Changes to a minibinder against a PemK-like protein

The target was a PemK-like protein from a Vulcanimicrobiota bacterium.

Target sequence, possibly a single domain: MTPGSIVVVDWRDALPESGEPSKQRPAVVVGRGDLFHGDFGYLLVVPLTGDAAMCIAEASVEVPPTRENYCSKRCYALSWNVQSVPKRRVRATEARVTAAELKAIRDQIARLVER

Starting binder, 67 residues: GMSKEEVLRERLRQMDENGDGSLVVVAEALAELDRDEAAKVLREYDPSFTDDRIDQVRGMARRWAAQ

Structure prediction before any mutation:
């Protein structure tokens, strides 16, 4: 799993005994490969959604469908919602965002934590 | 139980309800179908699916399942 990869993240609800279905949601890997590779057990990701209502100006990146990202409709990478996730909850896919989209996401995250 | 086709239909419906726009989230269900079954369900979901797109998405799902 490399920066720009689209992954499936298993967001288990807090009460697995409830019978609630597993929430498998797409996300984009954004963490530096040199920091998050090897035995380190976490990745840094942003959610990928088709719900434009989740977007915040200058904190979300449009991701239109391409052959490489396997999107069925226009999506949005939610830079404002960057999260660390355990690698054990993550399953790699061959899908990717473009290099320009990855750069835009990372630039937004950097500005969000800027003084 | 649900048939394999019914499972993929349900996963596509959930994908839309969750606002997930990437077909990677249905890859597991899609990999369970042969080509004709997959084409049928995908075209029901979106009639604009071409044979090329079906083969591409199915190939992705099968490679993903083989990991």
């Amino acid at each position: 799993m490399t920066p720009g990869s689209i992954v499936v993240v298993d967001w288990r609800d807090a009460l697995p005994e409830s019978g609630e279905p597993s929430k498998q949601r797409p996300a984009v890997v954004v963490g530096r490969g040199d920091l998050f590779h090897g035995d380190f057990g976490y990745l840094l990701v942003v959610p990928l959604t088709g719900d434009a209502a989740m977007c915040i100006a200058e904190a979300s990146v449009e991701v239109p469908p391409t052959r490489e990202n396997y999107c069925s409709k226009r999506c949005y990478a939610l830079s404002w919602n960057v999260q660390s996730v355990p690698k054990r909850r993550v399953r790699a896919t061959e899908a990717r965002v473009t290099a320009a989209e990855l750069k835009a996401i990372r630039d937004q995250i950097a500005r969000l934590v800027e003084r | 139980g649900m048939s394999k086709e019914e499972v993929l239909r349900e996963r596509l419906r959930q994908m839309d309800e969750n606002g997930d726009g990437s077909l990677v989230v249905v890859a597991e269900a899609l990999a369970e179908l042969d080509r004709d079954e997959a084409a049928k369900v995908l075209r029901e979901y979106d009639p604009s699916f071409t044979d090329d797109r079906i083969d591409q998405v199915r190939g992705m799902a099968r490679r993903w399942a083989a990991q």

All structures and binding outcomes here are a model's predictions, computed rather than measured.

1. The first change was E28L, in the binder's second helix, where the glutamate only grazed the target's Q24. The predicted effect was that binding got weaker. The leucine brushed the target's R91 instead. A greasy side chain may have been a poor neighbour for that arginine, though such faint contacts explained little. The starting design remained the running best.

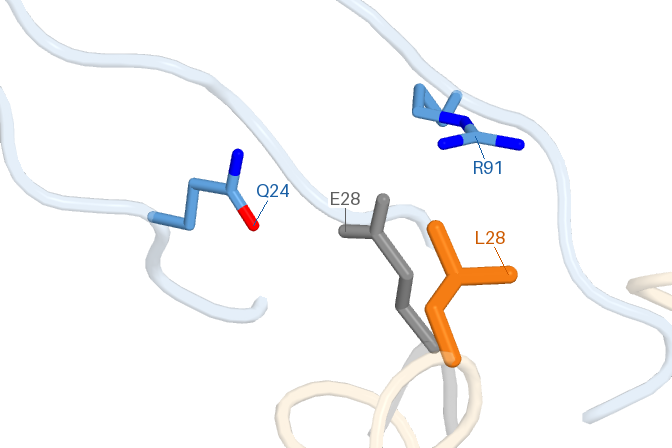
E28L beside the target's Q24 and R91, with the old side chain in gray, the new one in orange and target residues in blue. Here and below, any dashes link polar atoms that lie close in one sampled model; the discussion ignores those that don't recur across predictions.

2. D52Y, in the binder's fourth helix, replaced an aspartate that formed a salt bridge with the target's R67. Given this change, the model expected diminished binding. The tyrosine still hydrogen-bonded to R67, but a neutral side chain probably could not make up for the lost attraction between opposite charges. D52 stayed.

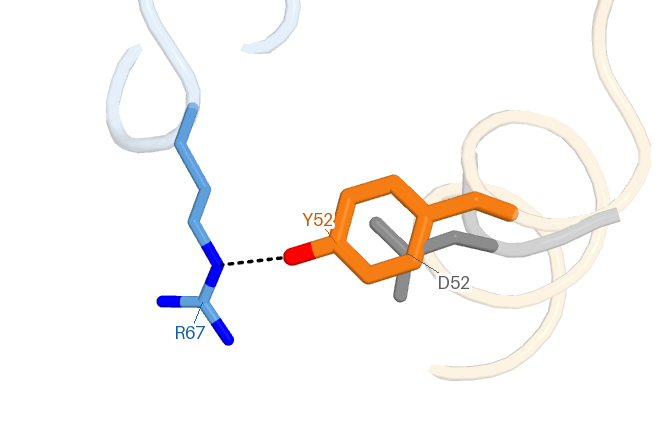
D52Y with the target's R67.

3. D20W fell in the loop leading into the binder's second helix. The aspartate had rested against the target's R25 and P26, forming a salt bridge with the arginine. Predicted affinity after the change stood below that of the running best. The tryptophan spread across target residues K23 to P26, while the salt bridge disappeared, as did a backbone hydrogen bond from the binder's N18 to R25. The bulky ring may have unsettled the loop, and it was not kept.

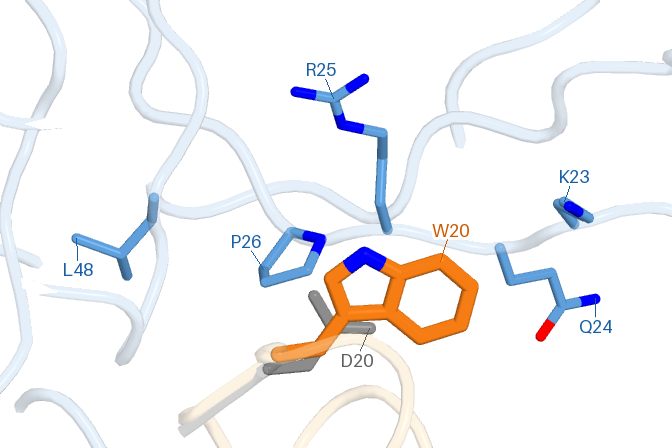
D20W with the target's K23, Q24, R25, P26 and L48.

4. D20Q exchanged the same aspartate, the partner of the target's R25, for a neutral amide. The modelled interaction was essentially undisturbed. The glutamine hydrogen-bonded to the backbone of the target's Q24. Elsewhere, the binder's S22 gained a bond to the target's Y70 backbone, and its V25 lost touch with R25. The salt bridge thus seemed replaceable, which pointed to bulk or lost polarity as tryptophan's problem. With no gain, D20 stayed.

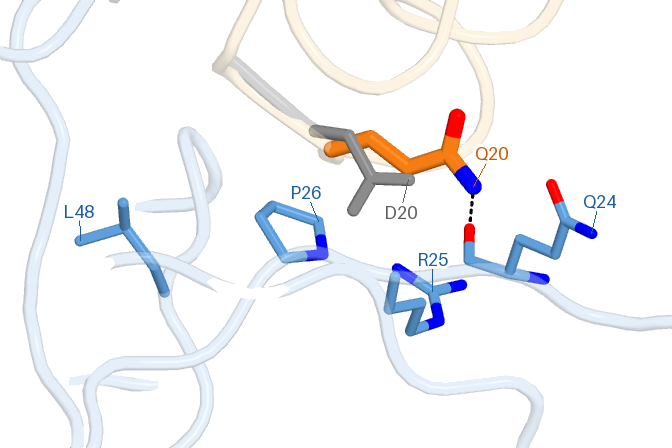
D20Q with the target's Q24, R25, P26 and L48.

5. Q56L altered a fourth-helix glutamine that lay against the target's R67 and Y70 and hydrogen-bonded to the R67 backbone. This binder was predicted to be a comparable hit to the running best. Leucine kept both contacts without the hydrogen bond, and bonds from the binder's R53 to the target's C71 and from its W64 to R91 also went. Nonpolar packing by a side chain of similar size may have compensated. The running best was unchanged.

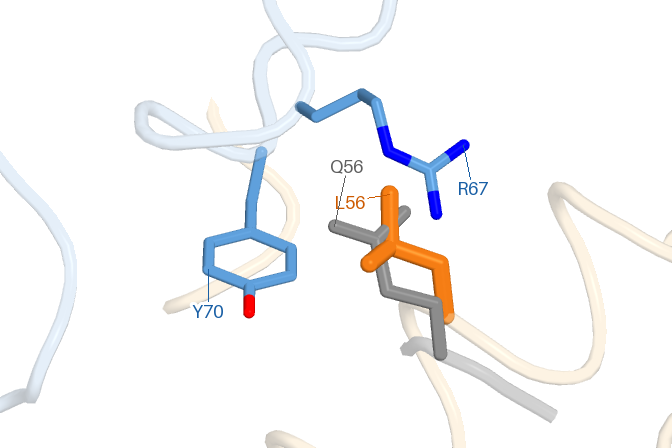
Q56L with the target's R67 and Y70.

6. Q67R changed the binder's last residue, which had only faint contact with the target's A92. The predicted effect was that binding got neither stronger nor weaker. The arginine hydrogen-bonded to the A92 backbone and leaned on the target's T93. Chain ends are often mobile, which could be why these additions counted for little. The change was set aside.

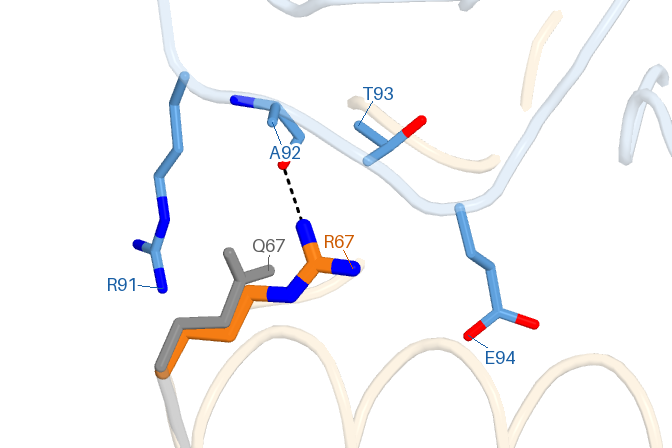
Q67R with the target's R91, A92, T93 and E94.

7. N18D put a negative charge at the end of the binder's first helix, where the asparagine made a backbone hydrogen bond to the target's R25. The model expected binding to be about unaltered. The aspartate kept that bond and added a salt bridge with the target's K23. Such a pair, if exposed, may gain little over contact with water. N18 stayed.

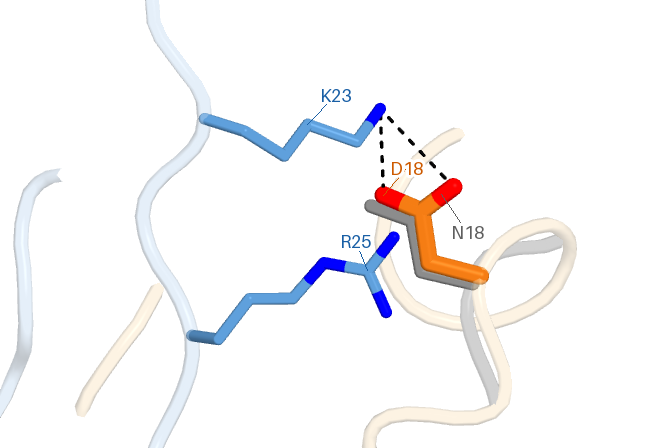
N18D with the target's K23 and R25.

8. M60Q replaced a methionine in the binder's fourth helix that nestled against the target's Y70 and E94. Computed affinity afterwards stood below that of the running best. The glutamine touched the same residues, and the binder's R63 even gained packing against E94. The difference was probably chemical, since methionine's nonpolar thioether suits an aromatic ring better than a water-seeking amide does. M60 was retained.

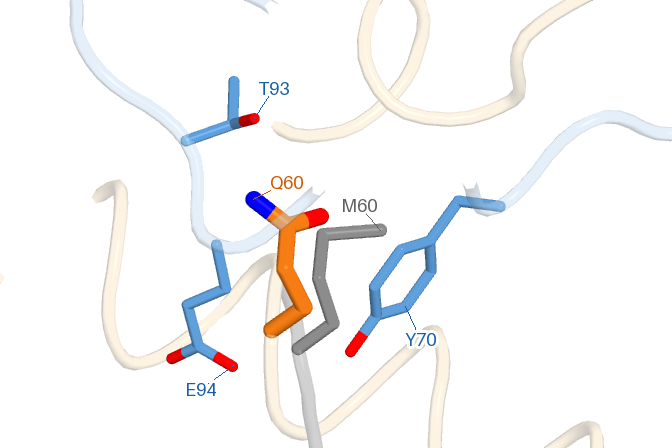
M60Q with the target's Y70, T93 and E94.

9. Q56K returned to the binder glutamine that contacted the target's R67 and Y70. Due to this change, the predicted interaction was severely undermined. The lysine preserved both contacts and the hydrogen bond to the R67 backbone, but brought a positive charge close to that arginine. Repulsion was the likeliest cause. The binder's R53 also lost its bond to the target's C71, but that loss had been tolerated with leucine. Lysine was dropped.

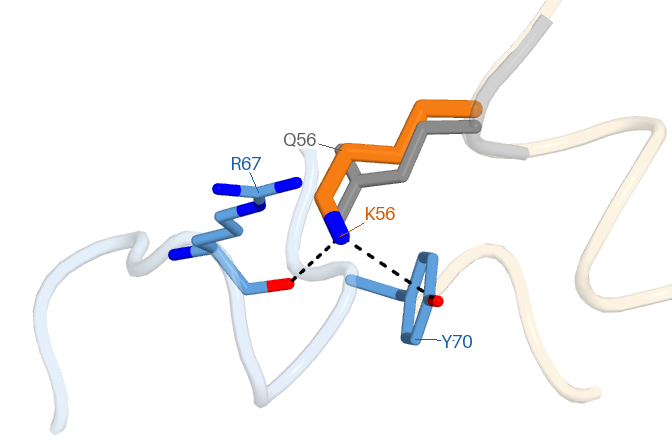
Q56K with the target's R67 and Y70.

10. Q56F placed an aromatic ring at the same binder position, against the target's R67 and Y70. The result was a far weaker predicted hit than the running best. The phenylalanine touched both residues but made no hydrogen bond, and the binder lost both the R53 bond to C71 and the D52 salt bridge to R67. Since leucine had managed without the hydrogen bonds, the larger ring probably did its harm by crowding R67 away from D52. Q56 stayed.

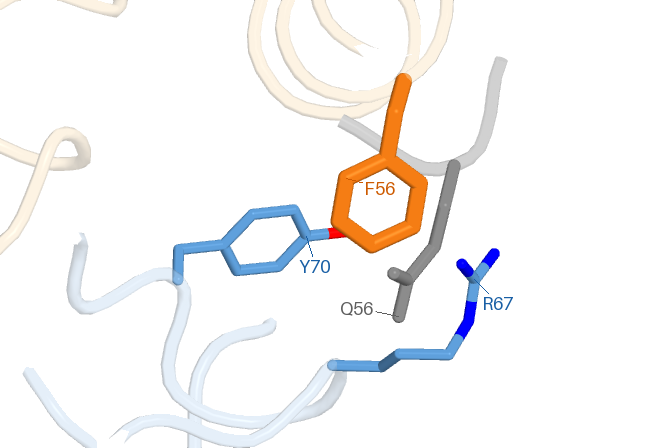
Q56F with the target's R67 and Y70.

11. V25A shortened a valine in the binder's second helix that sat against the target's R25 and P26. The predicted effect was that binding got weaker. Alanine held no lasting contact with the target, suggesting that valine's branches were needed to reach the proline ring and the nonpolar stem of the arginine. The valine was kept.

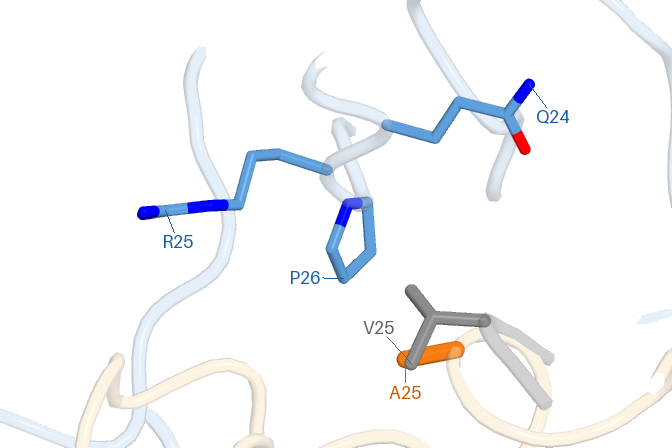
V25A with the target's Q24, R25 and P26.

12. V24A trimmed the neighbouring binder valine, which was seated on the target's strand residue V8 and on T93. Given this change, the model expected diminished binding. Alanine only skimmed those residues, and the binder's V25 lost contact with the target's R25. The smaller side chain probably left a nonpolar patch underfilled, and it was not adopted.

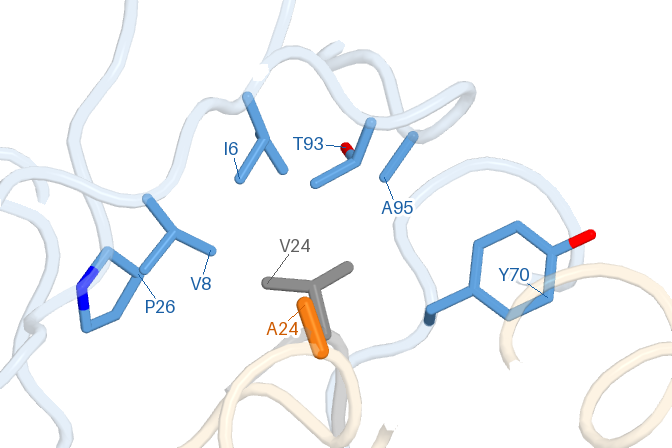
V24A with the target's I6, V8, P26, Y70, T93 and A95.

13. V24M put a longer side chain in place of that valine over the target's V8 and T93. Predicted affinity stood about level with that of the running best. Methionine kept the T93 contact but not V8, and the binder's E28 gained a salt bridge with the target's R91. Taken with the alanine result, this suggested a need for enough nonpolar bulk, with some freedom in shape. V24 stayed.

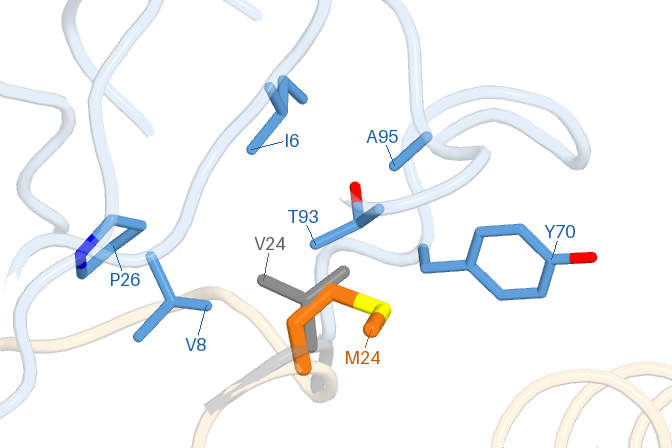
V24M with the target's I6, V8, P26, Y70, T93 and A95.

14. W64F changed a tryptophan late in the binder's fourth helix. It had lain against the target's R91 and T93, with hydrogen bonds to the A92 backbone and, through its own backbone, to R91. Due to this change, the modelled interaction was reinforced. Phenylalanine gave up the A92 bond but kept the R91 bond and fitted against V8, R91, A92 and T93, while the binder's E28 formed a salt bridge with R91. The smaller ring may have settled more easily into this space. W64F was carried forward as the new running best.

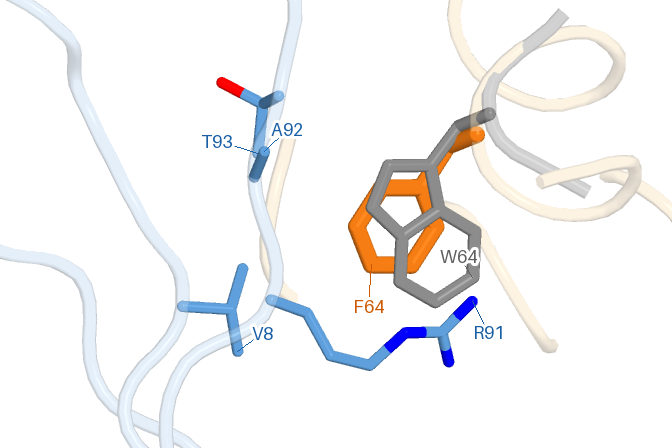
W64F with the target's V8, R91, A92 and T93.

15. L23F came at the start of the binder's second helix, where leucine touched the target's S72 and shared a main-chain hydrogen bond with Y70. This binder was predicted to be a stronger hit than the running best. Phenylalanine kept both interactions and also reached the target's C71. The binder's S22 traded its P26 contact for C71 and a bond to the Y70 backbone. The broader ring probably covered this stretch of the target more fully. L23F joined W64F in the running best.

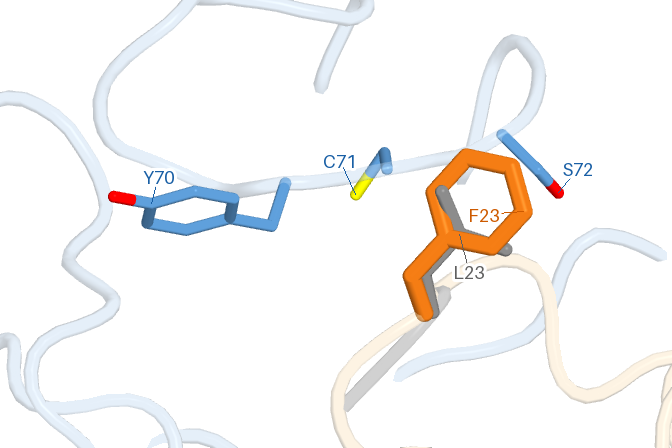
L23F with the target's Y70, C71 and S72.

16. M60E placed an acid where the binder's methionine met the target's Y70 and E94. The computed effect was that binding got much weaker. Glutamate kept those contacts, touched T93 and hydrogen-bonded to the E94 backbone, but its charge sat near that of E94. The binder's S22 also reverted to its earlier contacts. Repulsion probably compounded the cost of polarity seen with glutamine. M60 stayed.

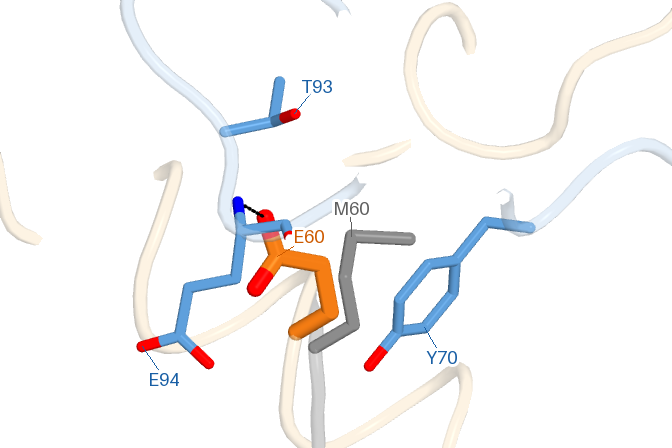
M60E with the target's Y70, T93 and E94.

17. F64Q removed the binder's ring from the target's V8, R91, A92 and T93. The model expected roughly unaltered binding. Glutamine touched only T93. Elsewhere, the binder's N18 gained a backbone bond to the target's R25, and its V25 lost contact with that arginine. The contacts did not explain this tolerance, which hinted that shedding tryptophan's bulk had mattered more in step 14 than phenylalanine's packing. F64 was retained.

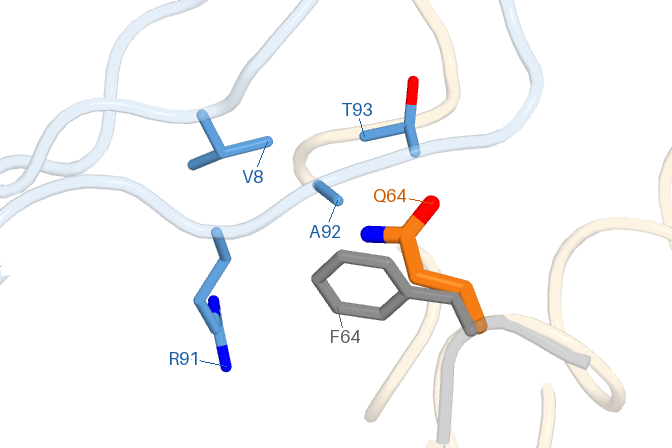
F64Q with the target's V8, R91, A92 and T93.

18. V57A shortened a valine in the binder's fourth helix that, in the running best, only brushed the target's Y70. Computed affinity afterwards stood far below that of the running best. Alanine brushed Y70 too, while the binder's F23 lost the target's C71 and its N18 gained a backbone bond to R25. Direct contacts hardly accounted for so large a drop. The valine may have braced the binder's own fold and held F23 in place. It stayed.

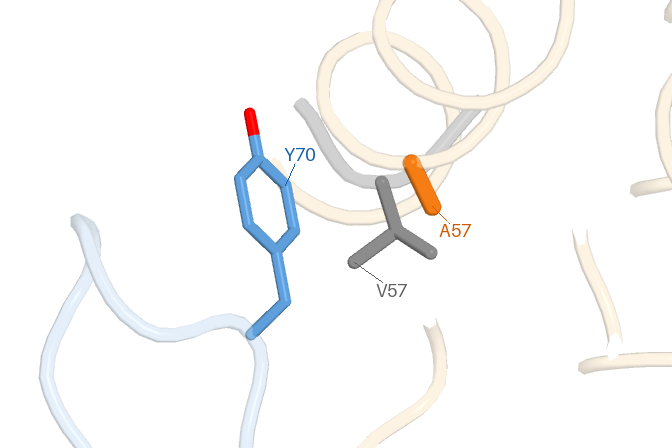
V57A with the target's Y70.

19. S22N changed a binder loop serine that touched the target's C71 and hydrogen-bonded to the backbones of N69 and Y70. Due to this change, the predicted interaction was reinforced. Asparagine kept the N69 bond and the C71 contact, gave up the Y70 bond and reached the target's P26. The binder's V25 lost contact with R25, and its R53 lost the bond to C71. The longer polar side chain may have filled the gap between P26 and C71 better. S22N was carried forward.

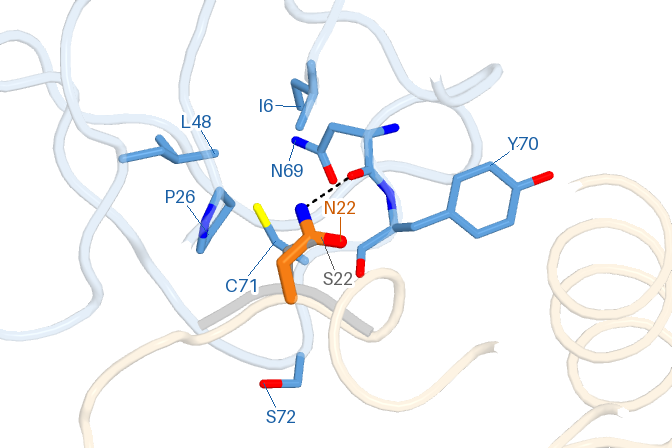
S22N with the target's I6, P26, L48, N69, Y70, C71 and S72.

The best design overall combined S22N, L23F and W64F. It was predicted to bind far better than the starting design, with a confidently modelled interface.

Final binder: GMSKEEVLRERLRQMDENGDGNFVVVAEALAELDRDEAAKVLREYDPSFTDDRIDQVRGMARRFAAQ

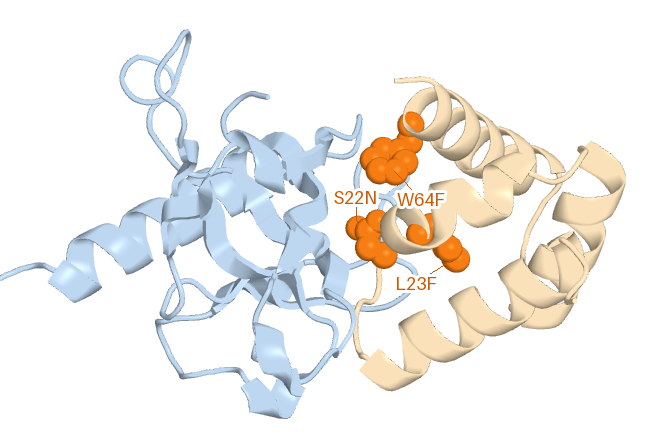
The final complex, with the target in pale blue, the binder in pale orange and the side chains that differ from the start as orange spheres.

For this target, the predictions favored a binder whose loop and second helix, at G19, G21 and F23, made main-chain hydrogen bonds with the target's G50, S72 and Y70. Along that stretch they preferred asparagine at binder position 22, phenylalanine at 23, and nonpolar side chains larger than alanine at 24 and 25, facing the target's V8, T93 and P26. Position 20 accepted aspartate or glutamine, but not tryptophan.

In the binder's fourth helix, they favored an acid at 52 opposite the target's R67, a mid-sized neutral residue at 56, valine at 57 and methionine at 60 against the target's Y70. Position 64 did best with something smaller than tryptophan. Extra polar contacts from positions 18 and 67 brought no predicted gain. The changes to avoid were leucine at 28, a polar residue at 60, an aromatic ring at 52 or 56, shrinking the valines at 24, 25 or 57, and placing like charges beside the target's R67 or E94.